# Side-Chain Preferences of a Minibinder Against a Clostridial Head-Tail Connector

The target was a phage gp6-like head-tail connector protein from Clostridium, or possibly one domain of it. Its site was a largely helical surface, with nonpolar side chains set among polar and charged ones.

Target sequence: MDEAHNILRVDGNELDIEIQALIDAIPPYLEATTGRTWTDDDTIHPMAKTAAQFILMLWFDPMDRDIDKLRKAIDSLLTALEAVGRSMNNV

Starting 84-residue minibinder: PTLEGLKEYLLNAARILIKEVFRNYPDFSYDESYSVVAADTYAKYLNAYLFGGFGNTDEEFEAMLEQVFKQLAKEFRKAWNAHN

Computed backbone of the complex, before any changes:
């Protein structure tokens, strides 16, 4: 939660329930889009963490000028994570 | 912070990641290996753009990013050919 507040530039707790709901939705979204879970490992892959941060920013109330850049970053990270995920599964 | 410094940071980070990708994922194709490096490079760029406190225009950022990816494409091709 504290990291999320810093990334989103939010002070106070009025939106914590909303922010936590978004945070809780990100792992299933990553699994659905990359083909594997990223939260079952002892250490979260750095690119998966970065993707999660940008996804949270896109979902929570992004500035209009940033939406296309966030989507581009997320799409490229998810493509890379799909490849990395296949390697980790030995397929 | 300066855009020239950011450009050098992005390219240096990409060079390190290329070596790590070749070591950690030796069975990746050219496209898979490049996609990891390119995704990481863009992610680092976007983080600096959003949070870096640069005094530059969006046009200056986009021009620098174009230079970074042109150079990255050349360096990645060379590194791939030398490795494989």
């Amino acid at each position: 939660m504290d990291e999320a507040h810093n990334i989103l530039r939010v002070d106070g707790n009025e939106l914590d329930i909303e922010i936590q709901a978004l945070i809780d939705a990100i792992p299933p979204y990553l699994e659905a889009t990359t083909g594997r879970t990223w939260t079952d490992d002892d250490t979260i892959h750095p690119m998966a963490k970065t993707a999660a941060q940008f996804i949270l920013m896109l979902w929570f109330d992004p500035m209009d000028r940033d939406i296309d850049k966030l989507r581009k970053a997320i799409d490229s990270l998810l493509t890379a994570l799909e490849a990395v995920g296949r390697s980790m599964n030995n397929v | 912070p300066t855009l020239e410094g950011l450009k050098e940071y992005l390219l240096n980070a990409a060079r390190i990641l290329i070596k790590e990708v070749f070591r950690n994922y030796p069975d990746f194709s050219y496209d898979e290996s490049y996609s990891v490096v390119a995704a990481d490079t863009y992610a680092k760029y976007l983080n600096a753009y959003l949070f870096g406190g640069f005094g530059n225009t969006d046009e200056e950022f986009e021009a620098m990013l174009e230079q970074v990816f042109k150079q990255l494409a050349k360096e990645f091709r060379k590194a791939w050919n030398a490795h494989n």

The binder's second helix lay along target Met47, Phe54, Met57 and the stretch from Asp66 to Arg86, while the preceding loop covered target Ala83, Val84 and Ser87. All structures and outcomes here came from computation, with predictions standing in for laboratory measurement. Each candidate carried two binder mutations and was compared with the reference, the best design up to that point.

## The face of the second helix

The first candidate combined Val36→Phe with Tyr49→Glu, and the modelled interface deteriorated sharply. Val36 had packed against target Met47 and Ala80, and Tyr49 against target Lys69. No reliable binding pose emerged. Phenylalanine may have been too bulky for the valine's place, while glutamate, although opposite in charge to the lysine, offered no ring to lie along it.

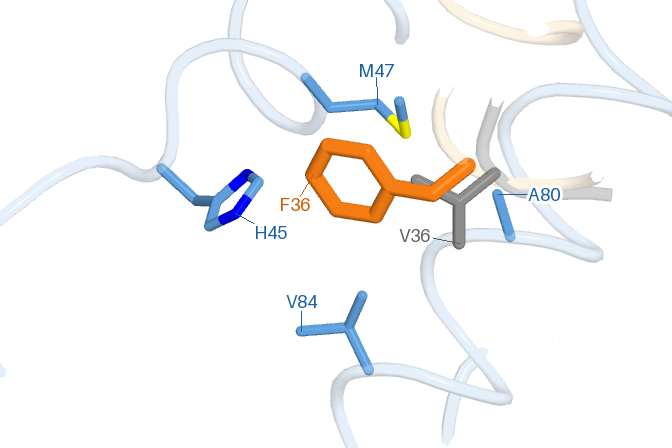
Val36→Phe near target His45, Met47, Ala80 and Val84, with the old side chain gray, the new one orange and target residues blue. In every panel, a dashed line is a polar contact in that particular model; the text counts only contacts that most of the models share.

Ser35→Asp with Leu46→Gln also caused a large deterioration. Ser35 had only grazed target Ala80, whereas Leu46 had nestled among target Phe54, Lys69 and Leu70. The candidate could not be placed with confidence, but a polar amide would plausibly suit that mostly nonpolar setting less well than leucine.

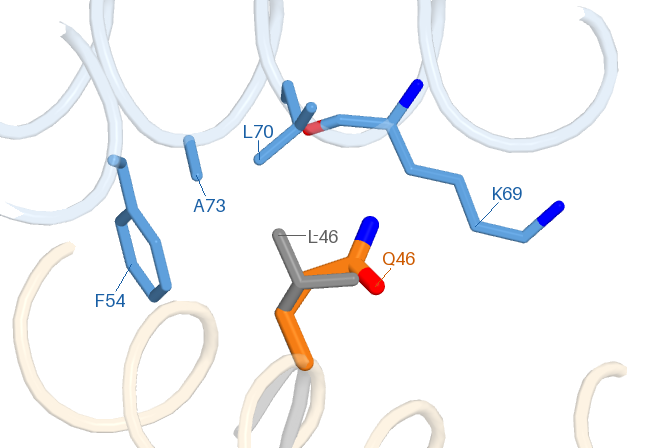
Leu46→Gln, laid onto the reference pose, with target Phe54, Lys69, Leu70 and Ala73.

With Tyr25→Leu and Ala43→Leu, the modelled interface became much poorer. Tyr25, in the loop, had covered target Val84 and Ser87, and Ala43 had sat against target Phe54 and Leu77. The pose was uncertain, leaving both the loss of a broad ring and crowding at the alanine's position as possible causes.

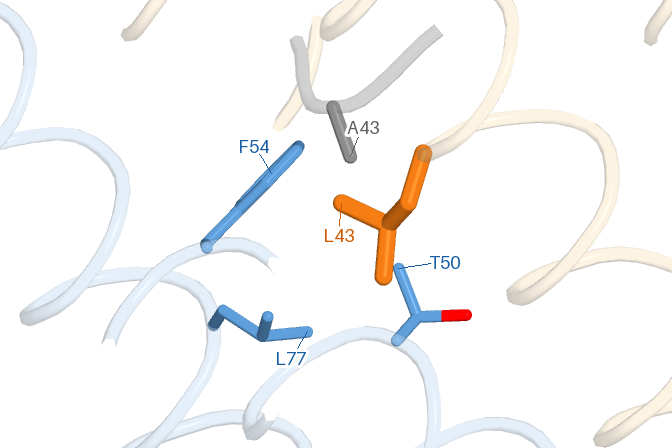
Ala43→Leu beside target Thr50, Phe54 and Leu77.

Pairing Ala43→Ile with Phe51→Tyr likewise led to a steep decline and left no dependable pose. Isoleucine put a branched side chain where a methyl group had sufficed. Phe51 had rested on target Arg9 and Met57, and the effect of adding its hydroxyl could not be separated from that possible crowding.

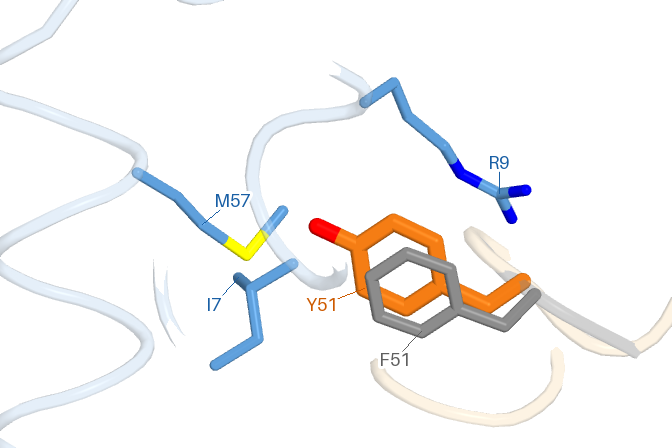
Phe51→Tyr, superimposed on the reference pose, with target Ile7, Arg9 and Met57.

## The loop and the far end of the helix

The next candidate carried Phe28→Leu and Ala73→Lys, and the modelled interface improved. Leu28 kept the phenylalanine's contacts with target Ala83 and Ser87 but gave up Val84, which binder Val36 now reached. Binder Asp27 also came to pack against target Ser87 and hydrogen-bond to it. The smaller side chain may have let the loop settle, although Lys73, in the binder's third helix and without steady target contact, could have helped indirectly. Both mutations were carried into the new reference.

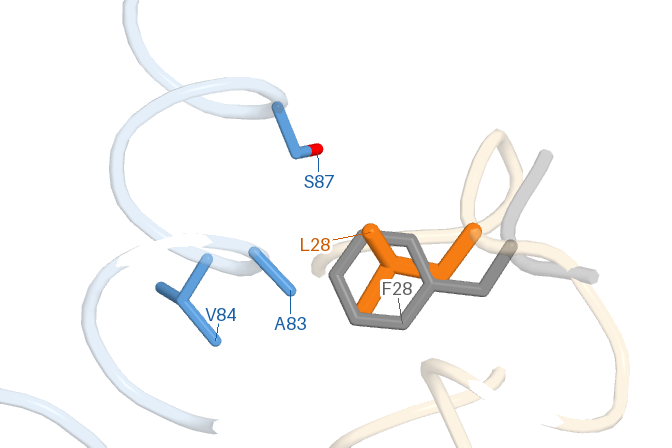
Phe28→Leu against target Ala83, Val84 and Ser87.

When Tyr42→Phe was combined with Leu50→Tyr, the modelled interface deteriorated. Phe42 still lay on target Lys72 and Ala73. Tyr50 retained the leucine's packing on target Asp66 and its backbone hydrogen bond to target Arg9, while adding contact with Met57 and a hydrogen bond to the Asp66 backbone. These contacts did not explain the decline.

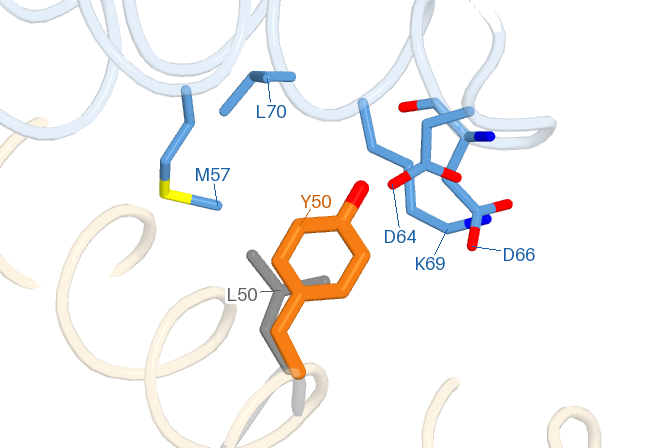
Leu50→Tyr among target Met57, Asp64, Asp66, Lys69 and Leu70.

A marked deterioration followed Asp27→Phe with Tyr49→Gln. Phenylalanine could not reproduce the aspartate's hydrogen bond and merely brushed target Ser87, while Gln49 scarcely reached target Lys69, on which the tyrosine had packed. Binder Val36 also lost target Val84, so the interface appeared to loosen at both ends.

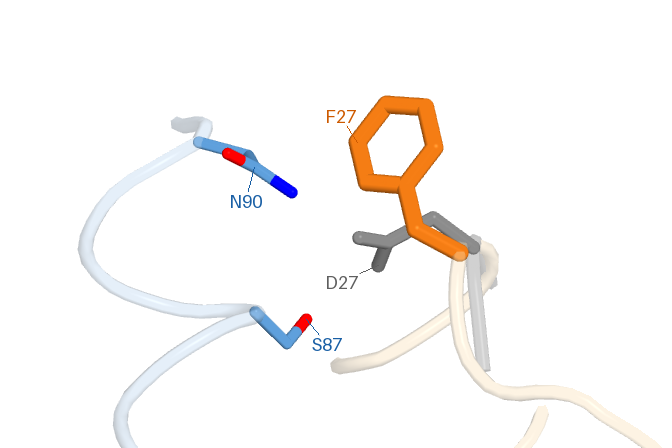
Asp27→Phe near target Ser87 and Asn90.

## Close packing and charged edges

Tyr25→Leu returned alongside Ala39→Thr, and the modelled interface was again far poorer, with no trustworthy pose. The ring over target Val84 and Ser87 was removed once more. Ala39 had fitted against target Ser76 and Leu77, where threonine, branching close to the backbone, may have held the helices apart.

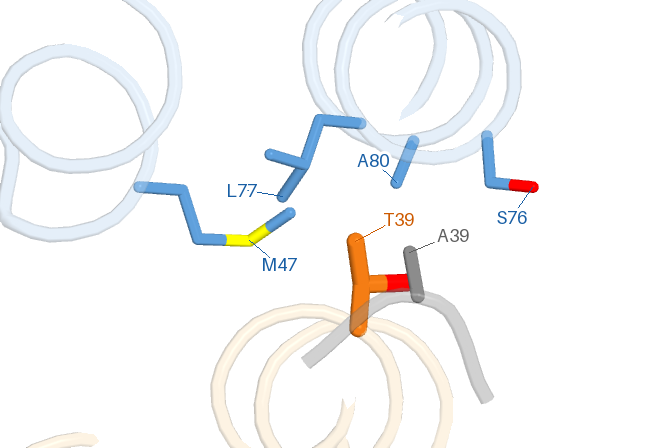
Ala39→Thr with target Met47, Ser76, Leu77 and Ala80.

The candidate bearing Glu32→Lys and Glu62→Gln deteriorated severely and could not be positioned reliably. Glu32 had packed on target Ala83 and, in the starting design, formed a salt bridge with target Arg86. Glu62, in the third helix, had lightly touched target Lys69. Both mutations removed negative charge near basic target residues, suggesting an electrostatic cost.

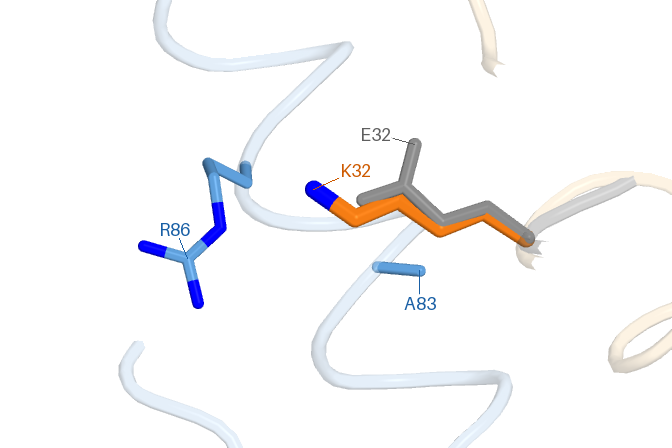
Glu32→Lys, overlaid on the reference pose, beside target Ala83 and Arg86.

Asp27→Arg together with Ala39→Asn produced another large decline in the modelled interface. Arginine replaced the short hydrogen-bonding partner of target Ser87 with a long cation, and asparagine added polar bulk against target Ser76 and Leu77. Either might have disturbed the fit, but the pose was too uncertain to tell.

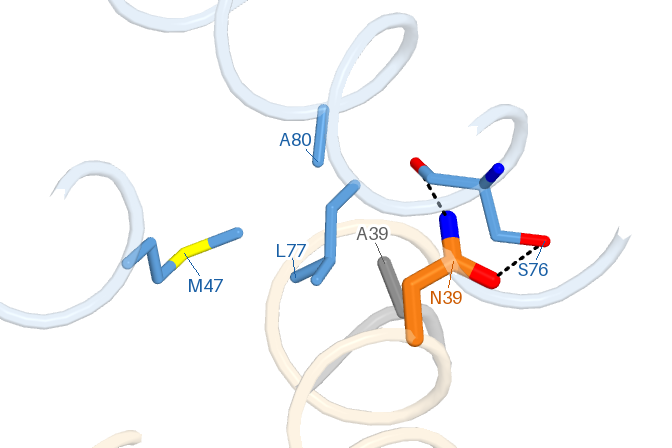
Asp27→Arg's partner mutation, Ala39→Asn, near target Met47, Ser76, Leu77 and Ala80.

## Around target Phe54 and Ser87

Under Leu28→Ile and Leu46→Gly, the modelled interface deteriorated greatly and no convincing pose remained. Isoleucine shifted the branch point of the side chain that had lain on target Ala83 and Ser87. Glycine removed the one contacting target Phe54, Lys69 and Leu70, probably leaving a gap and making the helix less stable.

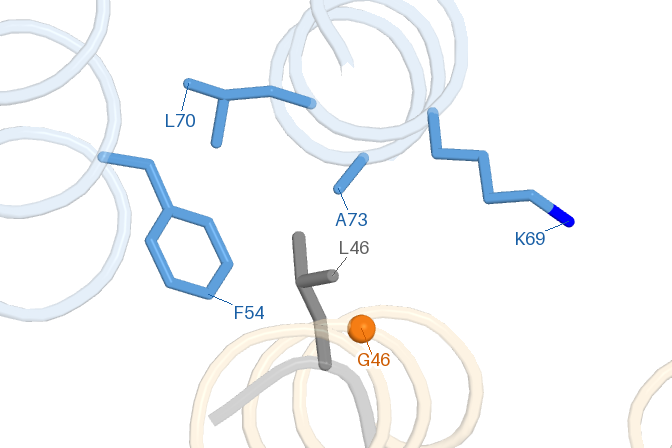
Leu46→Gly with target Phe54, Lys69, Leu70 and Ala73.

Ala43→Gly with Phe51→Glu gave a poorer modelled interface. Gly43 lost target Leu77 and only skimmed Phe54, and Glu51 made no lasting contact where phenylalanine had rested on target Met57. Binder Asn47 gained packing on target Phe54, evidently without offsetting the other changes. The alanine's methyl group may therefore have filled useful space.

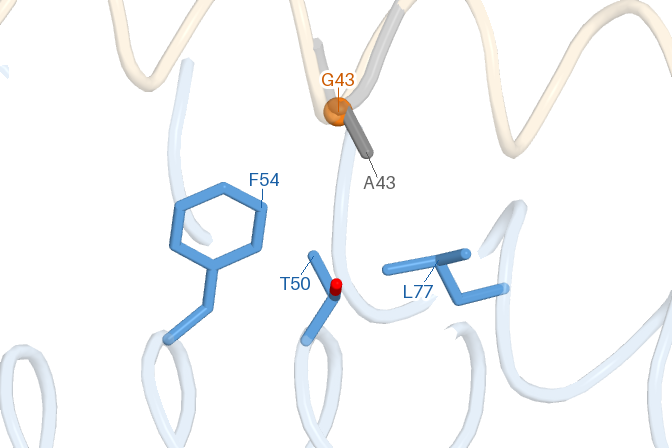
Ala43→Gly beside target Thr50, Phe54 and Leu77.

The adjacent loop mutations Asp27→Pro and Leu28→Val brought a pronounced deterioration. Pro27 no longer engaged target Ser87, and the shorter Val28 lost target Ala83 and hardly met Ser87. At the other end, the backbone hydrogen bond from binder Leu50 to target Arg9 disappeared, hinting that changes in the loop could shift the whole binder.

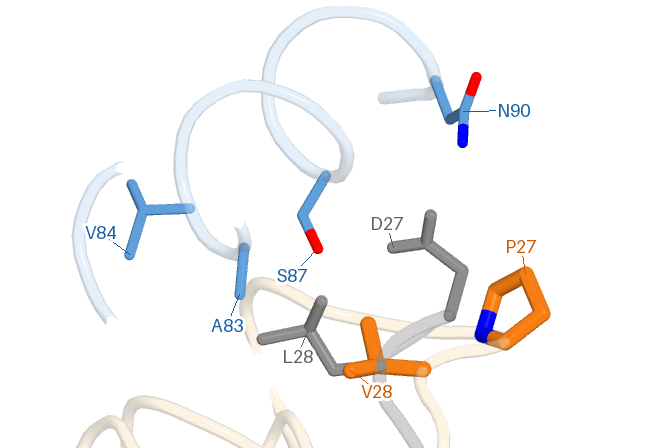
Leu28→Val and Asp27→Pro near target Ala83, Val84, Ser87 and Asn90.

For Leu46→Asp with Phe51→Leu, the modelled interface was far worse and the pose unresolved. Leu51 kept nonpolar character at a position that had contacted target Met57. Asp46, however, brought a charge to target Phe54 and Leu70, and the cost of shedding its water may have outweighed any attraction to target Lys69.

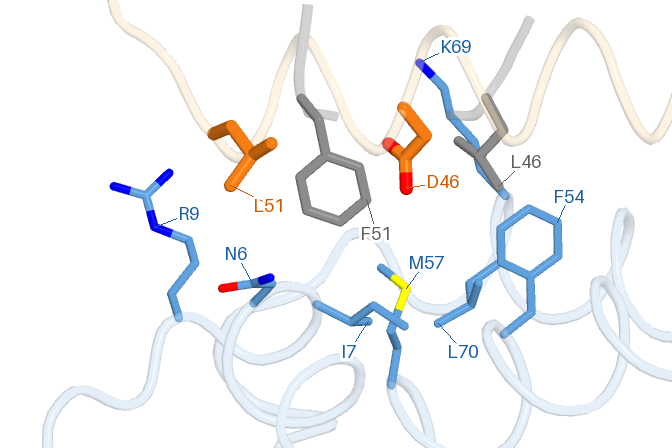
Leu46→Asp and Phe51→Leu with target Asn6, Ile7, Arg9, Phe54, Met57, Lys69 and Leu70.

Combining Ala43→Val with Phe51→Thr led to a deterioration. Val43 kept target Phe54 and Leu77 and also reached Thr50, but Thr51 lost target Met57, and the Leu50 backbone no longer bonded to target Arg9. Valine could thus be accommodated, though possibly by displacing the end of the helix.

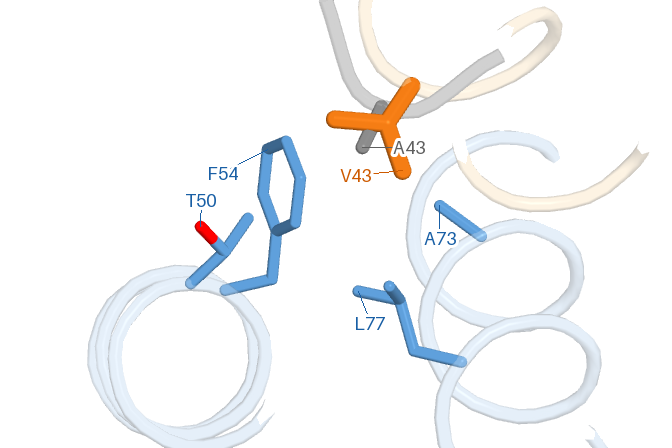
Ala43→Val against target Thr50, Phe54, Ala73 and Leu77.

## The rim of the interface

With Phe51→Lys and Gln67→Glu, the modelled interface improved. Lys51 gave up the packing on target Met57 and only just touched target Arg9, while Glu67, in the third helix, made no steady target contact, like the glutamine before it. Binder Asn47 gained packing on target Phe54, but that had also happened in the poorer Glu51 candidate, so the contacts did not fully explain the gain. The ring at position 51 was evidently dispensable in this pairing, and the candidate became the reference.

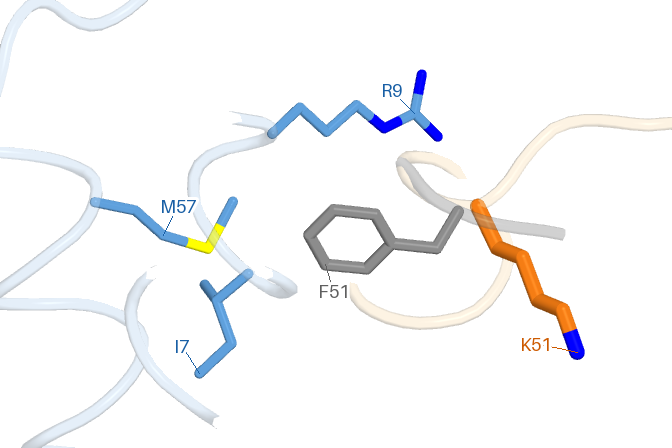
Phe51→Lys near target Ile7, Arg9 and Met57.

Asn24→Asp and Asn47→Ile together made the modelled interface deteriorate. Position 24, in the first helix, still only grazed target Ser87, and Ile47 packed on target Phe54 as asparagine had. The contacts offered no explanation, and a more hydrophobic neighbor for that ring brought no net benefit in this pair.

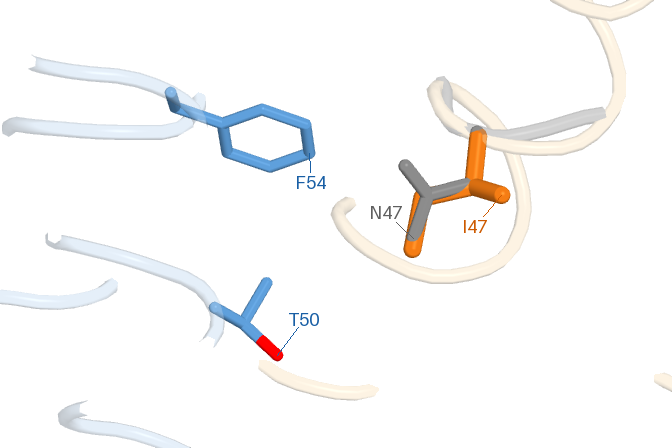
Asn47→Ile beside target Thr50 and Phe54.

A much larger decline accompanied Asn24→Gln with Glu62→Lys, for which no reliable pose was found. The original residues had made only glancing contact with target Ser87 and Lys69, respectively. Repulsion between binder Lys62 and target Lys69 was a possible cause, consistent with the earlier decline when Glu62 lost its charge.

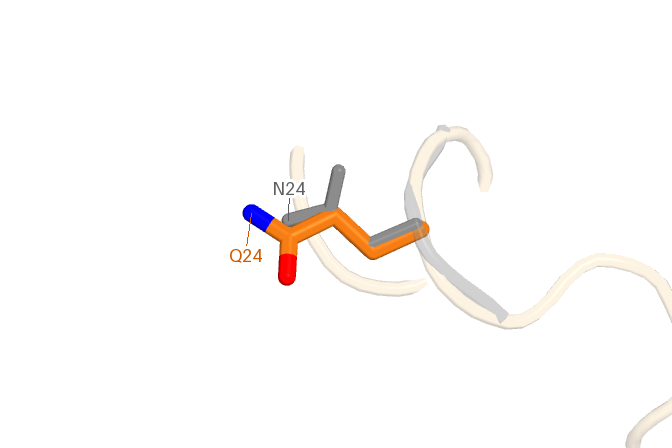
Asn24→Gln, laid onto the reference pose, with no target residue near enough to be drawn.

The candidate with Tyr25→Trp and Tyr42→Asp deteriorated steeply. Trp25 still covered target Val84 and Ser87, but it packed against target His45 where the reference tyrosine had formed a hydrogen bond. Asp42 lost target Lys72 and scarcely touched Ala73, and binder Val36 lost target Val84. As at position 49, an acid seemed a poor substitute for a ring lying along a lysine.

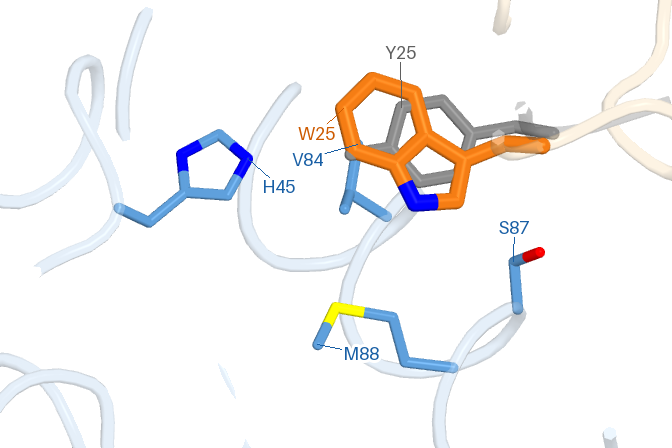
Tyr25→Trp with target His45, Val84, Ser87 and Met88.

## What the target favored

The best design carried Phe28→Leu, Phe51→Lys, Gln67→Glu and Ala73→Lys. Its modelled interface was confidently predicted and much improved over the start.

Final sequence: PTLEGLKEYLLNAARILIKEVFRNYPDLSYDESYSVVAADTYAKYLNAYLKGGFGNTDEEFEAMLEEVFKQLKKEFRKAWNAHN

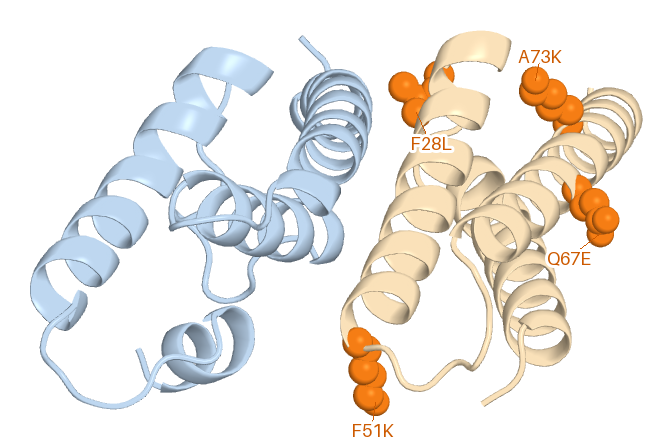
The whole final complex, with the target pale blue, the binder pale orange and side chains that differ from the start as orange spheres.

Because mutations came in pairs, the preferences at single positions remained inferences. Along the binder's second helix, the predictions favored compact Val36 against target Met47, Ala80 and Val84, small Ala39 and Ala43 against target Leu77 and its neighbors, and hydrophobic Leu46 against target Phe54 and Leu70. Tyr42 and Tyr49 supplied rings for target Lys72 and Lys69, Asn47 met target Phe54, and Leu50 covered target Met57 and Asp66. Position 51 could do without an aromatic side chain.

In the loop, the predictions favored Tyr25 and Asp27, which hydrogen-bonded to target His45 and Ser87, with Leu28 packed on target Ala83 and Ser87. They also supported keeping acidic Glu32, salt-bridged to target Arg86, and Glu62, near target Lys69. They weighed against extra bulk at positions 36, 39 and 43, glycine at 43 or 46, polar side chains at 46, loss of the rings at 25, 42 and 49, and lysine in place of the acids facing the target's basic residues.